The target is an RNA polymerase sigma-70 region 2 domain-containing protein from Fructilactobacillus.

Target sequence: MQEIENSSDAFQFMLKGDHEVVVYGVLKSLNIRPFHDNYQDLVQDGRLAFVAAYDKYPHERENQKKMLNYIYQSVRWQILDGLRQTNRISAKNAGWGG

Starting minibinder sequence: SMSKEELIKLLKEILGEVIEEAKENANTQEIAIAYLKKIFAIIESYAFILKGQHGETDELNQQIKDVKIEFLSRLLALAQ

Predicted complex (target, then binder):
């Protein structure tokens, strides 16, 4: 029987462990400042990416430093991927044939 | 102007109303995620006001964290 982590455990870890700073740290590392028009949307995306990364973490969660590094990189990648999807859509709208 | 305690009480009342609305409307995971985002947005708005009026202290930061934990737990309990 496989153990399944749920979103409640991930949100509890994020909030009780004071790990929300990971989300803000990722945004800061990407030069995404609080005065950005979409800043709060990106913070929310980061929280959801944090939870998803926590749930998908493929190792024992006892080594929190390793898990937090995995989560940081996963959140960063997800935010970057979202920005690239937005740029791809914007480029298609601006380009007429390719 | 409202005191710190009055603002936190109002915040909890508003979040309680959001939880009651979610009980009736959060029928899918997508809608439940929307309510989760709404709860965080409301808390962040009040945190900004509270920090601006009363200063950012360890006590206030803990109070905001406790509110997040309480209302997130109540929302997730609806999804059981």
């Amino acid at each position: 029987m496989q153990e399944i982590e749920n979103s409640s455990d991930a949100f509890q870890f994020m909030l009780k462990g004071d790990h929300e700073v990971v989300v803000y740290g990722v945004l800061k590392s990407l030069n995404i400042r609080p005065f950005h028009d979409n800043y709060q949307d990106l913070v929310q995306d980061g929280r959801l990416a944090f939870v998803a990364a926590y749930d998908k973490y493929p190792h024992e969660r006892e080594n929190q430093k390793k898990m937090l590094n995995y989560i940081y990189q996963s959140v960063r990648w997800q935010i970057l991927d979202g920005l690239r999807q937005t740029n791809r859509i914007s480029a298609k709208n601006a380009g007429w044939g390719g | 102007s409202m005191s710190k305690e009055e603002l936190i009480k109002l915040l909890k009342e508003i979040l309680g109303e959001v939880i009651e609305e979610a009980k009736e409307n959060a029928n899918t995971q997508e809608i439940a995620i929307a309510y989760l985002k709404k709860i965080f947005a409301i808390i962040e708005s009040y945190a900004f006001i509270l920090k601006g009026q009363h200063g950012e202290t360890d006590e206030l930061n803990q109070q905001i964290k406790d509110v997040k934990i309480e209302f997130l737990s109540r929302l997730l309990a609806l999804a059981q």

All structures and outcomes here are computed rather than measured, with the effect of each swap inferred from a predicted interface.

The binder's K37, in helix 2, rests against the target's Q44 and makes a backbone hydrogen bond to it. Is the K37N variant predicted to bind worse than the starting design?

Yes, it is worse, so the start remains the running best. The variant cannot be placed reliably on the target; asparagine may be too short to lie along Q44.

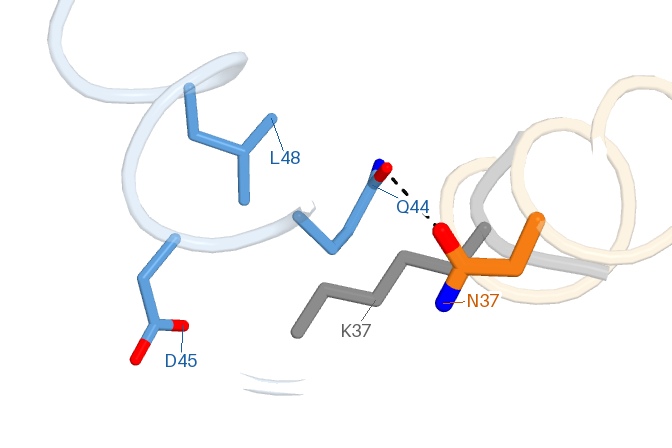
K37N, with the old side chain in gray, the new one in orange and target residues Q44, D45 and L48 in blue. Throughout, dashed lines are the polar contacts of just the one model drawn; the text counts only contacts that most of the models share.

F40, also in binder helix 2, leans on the target's L15 and R47. Which is predicted to bind more tightly, the F40I variant or the running best?

The running best. No dependable binding arrangement emerges, but a smaller, branched isoleucine plausibly fails to cover the surface that the aromatic ring spans.

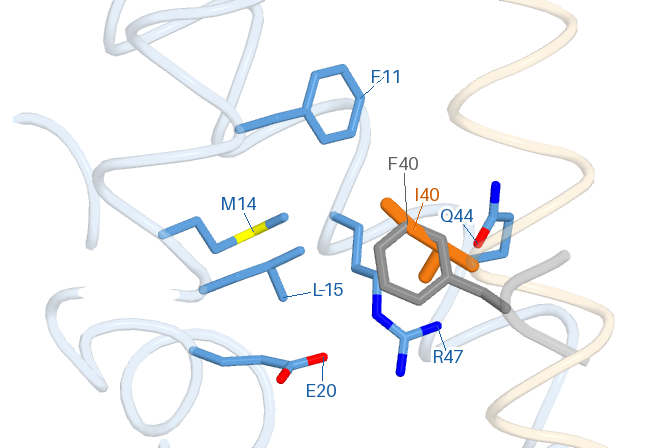
F40I among target residues F11, L15 and R47.

L36 in binder helix 2 touches the target's F11. Is predicted binding lost with L36I?

No, it improves, and the swap is carried forward. I36 touches the same ring, so the contacts alone do not explain the gain. Its different branching may fit F11 more snugly.

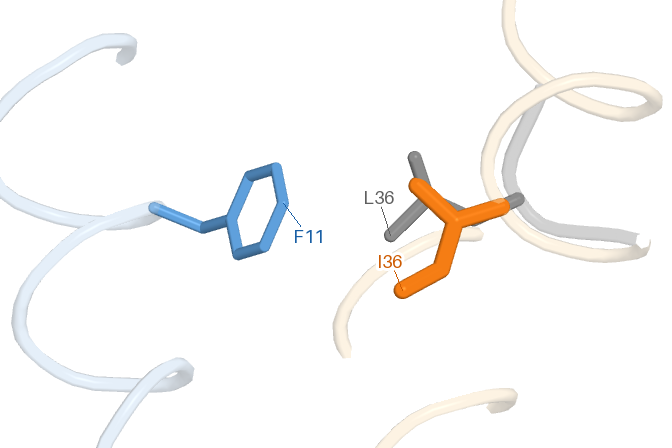
L36I beside the target's F11.

The binder's L72 meets the target's F11 from helix 3. Is the L72M variant expected to bind worse than the running best?

No, it is better, and becomes the running best. M72 still meets F11, while the binder's A79 gains contact with the target's E5 and its I33 leaves the target's L48. Flexible methionine may settle against the ring more easily than leucine.

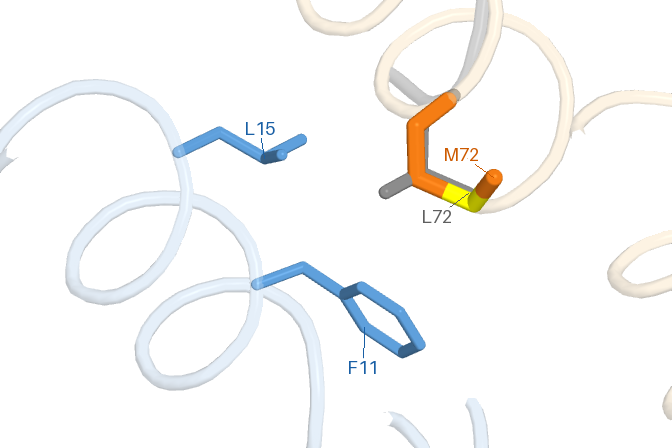
L72M with target residues F11 and L15.

I69 in binder helix 3 lies against the target's L15 and K16. Between the I69Q variant and the running best, which has the tighter modelled binding?

The running best, by a wide margin. The variant's position on the target is uncertain. A polar amide probably makes a poor partner for leucine and the hydrocarbon stem of lysine.

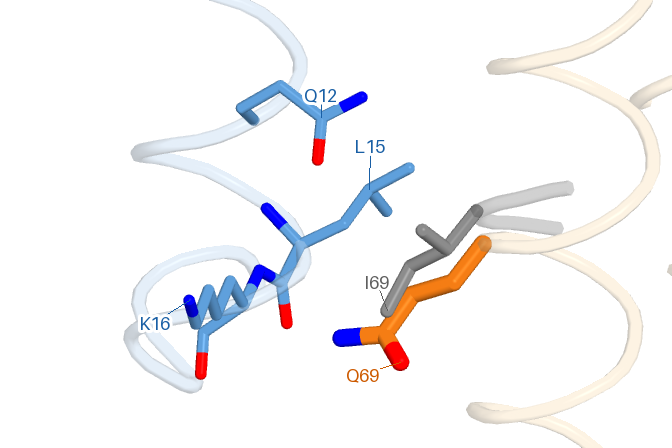
I69Q near target residues Q12, L15 and K16.

K68 in binder helix 3 touches the target's L15 and forms a salt bridge with its E20, though close to its like-charged R47. Is predicted binding lost with K68N?

Yes, it declines sharply, and K68 stays. N68 keeps only the L15 contact, and binder residues K65 and S73 lose their respective links to the target's K16 and Q12. The salt bridge seems to outweigh any repulsion from R47.

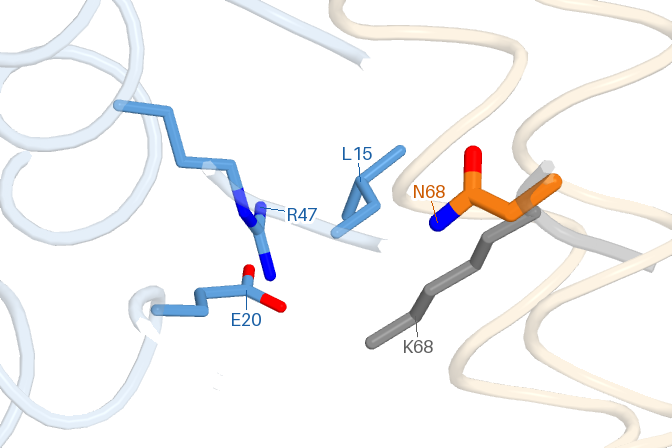
K68N with target residues L15, E20 and R47.

Q29 in binder helix 2 touches and hydrogen-bonds to the target's E3. Is the Q29K variant predicted to bind worse than the running best?

No, it is about equivalent, and is not adopted. Despite its complementary charge, K29 finds no lasting partner, and the binder's A79 leaves the target's E5. Contacts with this end of the target may contribute little.

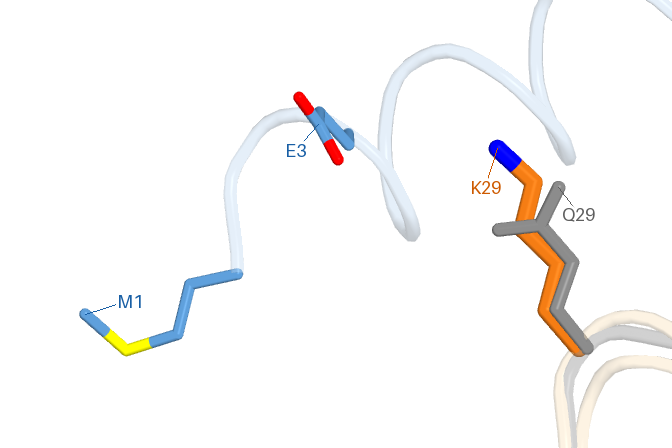
Q29K with the target's M1 and E3.

The binder's E44, in helix 2, forms a salt bridge with the target's R47 but sits near its negatively charged E20. Which is expected to bind more tightly, the E44D variant or the running best?

The E44D variant, which takes over as the running best. The shorter aspartate keeps the bridge without crowding E20, which likely eases repulsion. The binder's K68 now also nestles against E20, while its A79 loses the target's E5.

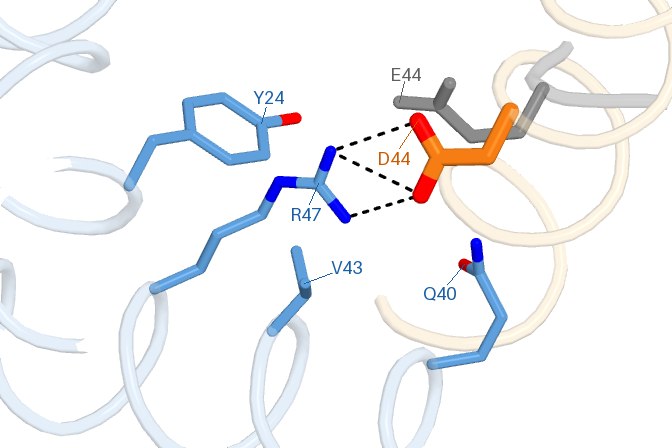
E44D among target residues Y24, Q40, V43 and R47.

The binder's D44 now pairs with the target's R47, and its M72 touches the target's F11 and L15. Is predicted binding lost with D44Q+M72W?

Yes, it falls steeply, and neither swap is kept. The modelled complex is unreliable. Glutamine gives up the negative charge and tryptophan may be too bulky, but their effects cannot be separated.

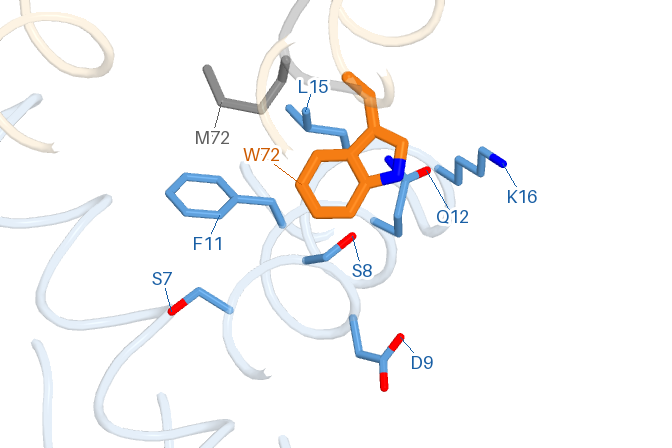
M72W, with the variant laid onto the earlier design's pose, near target residues F11, Q12 and L15.

The binder's K37 contacts the target's Q44 and L48, while its M72 covers the target's F11 and L15. Is the K37R+M72I variant computed to bind worse than the running best?

No, it is better, and both swaps are carried forward. R37 keeps lysine's contacts and adds a salt bridge to the target's D45. I72 touches only F11, and the binder's I33 returns to L48. The new bridge is a plausible cause, though neither swap is tested alone.

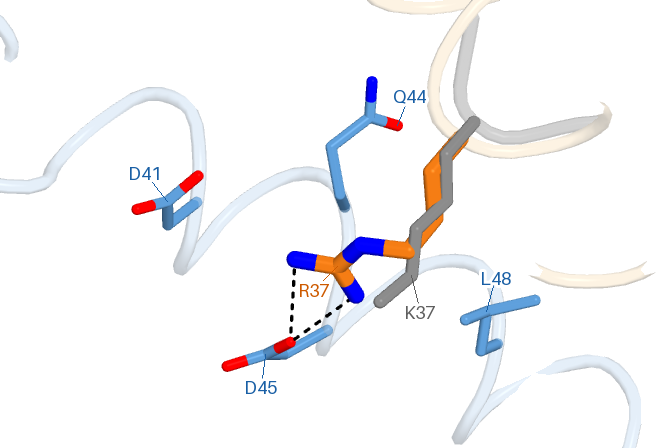
K37R with target residues D41, Q44, D45 and L48.

With the binder's R37 engaging the target's Q44, D45 and L48, which is predicted to bind more tightly, the R37W variant or the running best?

The running best, by far. W37 retains Q44 and L48 and reaches the target's F11 and R47, but the D45 bridge disappears. The binder's I33 also leaves L48, while its A79 meets the target's I4. Broader packing apparently cannot replace a well-placed positive charge.

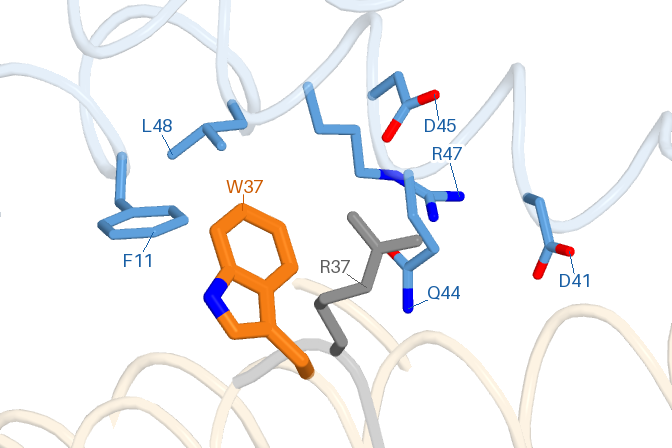
R37W among target residues F11, Q44, D45, R47 and L48.

The binder's I69 still rests on the target's L15 and K16. Is modelled binding lost with I69K?

Yes, it declines, so I69 stays. K69 holds L15 but not K16, perhaps because like charges repel. The binder's S73 also loses its bond to the target's Q12. New links from binder F40 to target M14, and from binder K65 to the backbone of target G17, evidently do not compensate.

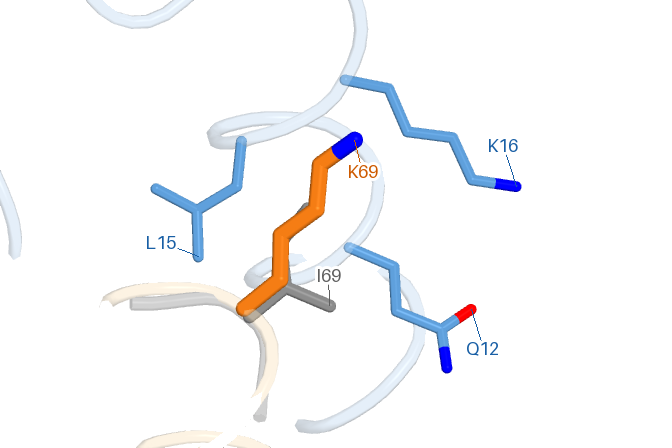
I69K beside target residues Q12, L15 and K16.

The binder's R37 holds the target's Q44, D45 and L48, and its F40 spans the target's F11, L15 and R47. Is the R37S+F40P variant predicted to bind worse than the running best?

Yes, far worse, and it is dropped. No trustworthy placement is found. Serine lacks arginine's reach and charge, while proline removes the aromatic ring and may distort helix 2; either or both could be responsible.

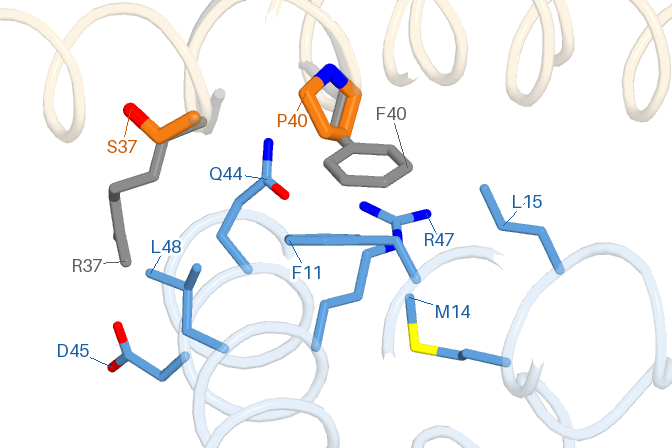
R37S+F40P, laid onto the earlier design's pose, with target residues F11, L15, Q44, D45 and R47.

In binder helix 3, K65 forms a salt bridge with the target's D18, and I69 covers the target's L15 and K16. Which has the tighter computed binding, the K65W+I69D variant or the running best?

The running best, and the gap is large. W65 trades the bridge for contact with L15 and K16 and a hydrogen bond to the L15 backbone, while D69 only grazes the target's Q12. The lost charge pair and an acid facing a nonpolar patch may both hurt.

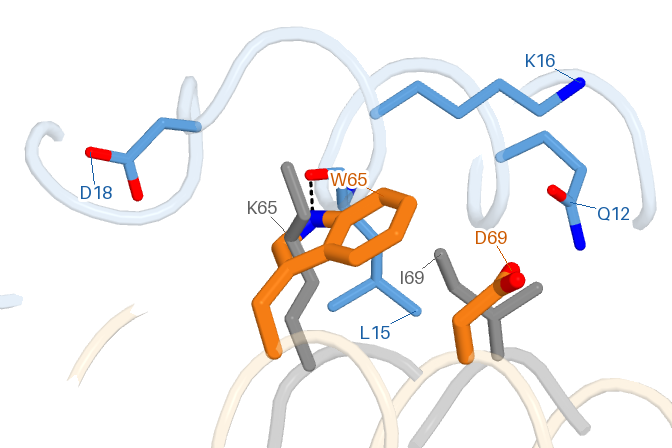
K65W+I69D with target residues Q12, L15, K16 and D18.

Farther along binder helix 3, S73 hydrogen-bonds to the target's Q12, and L76 touches the target's S8 and F11. Is predicted binding lost with S73D+L76Y?

No, it is roughly preserved, and the running best is unchanged. Both positions keep their partners, and Y76 also reaches the target's I4, N6 and S7, bonding to the N6 backbone. Extra contact near the target's N-terminus may be worth little, or the swaps may offset each other.

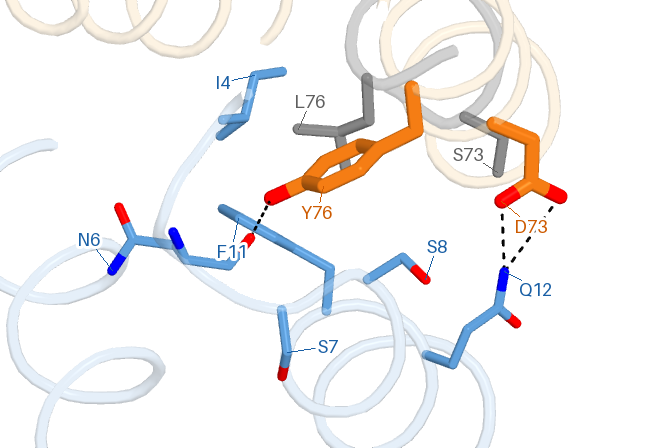
S73D+L76Y with target residues I4, N6, S8, F11 and Q12.

I31 in binder helix 2 makes no consistent contact with the target, whereas the binder's I69 meets the target's L15 and K16. Is the I31S+I69V variant expected to bind worse than the running best?

No, they look equivalent, and the swaps are not kept. S31 likewise has no regular partner and V69 holds L15 and K16, although the binder's I33 slips off the target's L48. Valine probably preserves the nonpolar character that glutamine, lysine and aspartate give up.

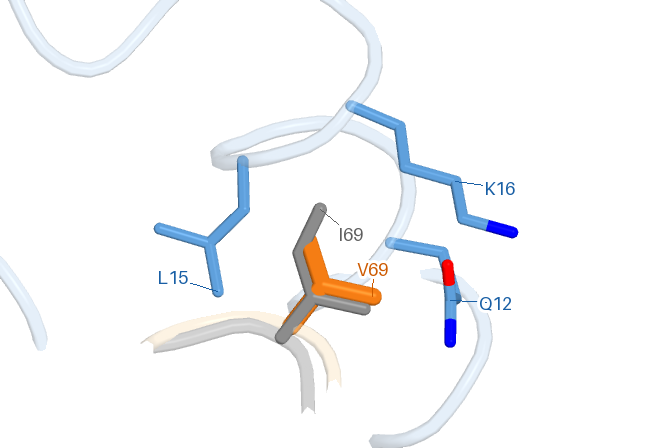
I69V against target residues Q12, L15 and K16.

The best design overall carries L36I+K37R+E44D+L72I relative to the start. It is predicted to bind far better, with a confidently modelled interface.

Final sequence: SMSKEELIKLLKEILGEVIEEAKENANTQEIAIAYIRKIFAIIDSYAFILKGQHGETDELNQQIKDVKIEFISRLLALAQ

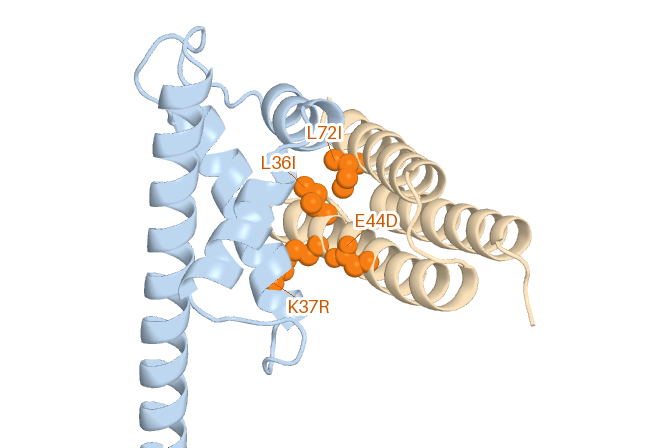
The whole final complex, with the target in pale blue, the binder in pale orange and side chains that differ from the start as orange spheres.

The predictions favor a binder whose helices 2 and 3 cover the target's F11 and L15 with nonpolar side chains: isoleucine at 36, phenylalanine at 40, isoleucine or valine at 69, methionine or isoleucine at 72, and leucine or possibly tyrosine at 76. Around that core they favor complementary charges, with binder R37, D44, K65 and K68 facing target D45, R47, D18 and E20 respectively, and a hydrogen-bonding residue at 73 for the target's Q12.

They disfavor polar or charged residues at binder position 69, loss of the aromatic ring at 40, loss of the long positive side chain at 37 or 68, and an acid at 44 long enough to approach the target's E20. Added bulk that merely touches more of the target brings no predicted gain in these variants.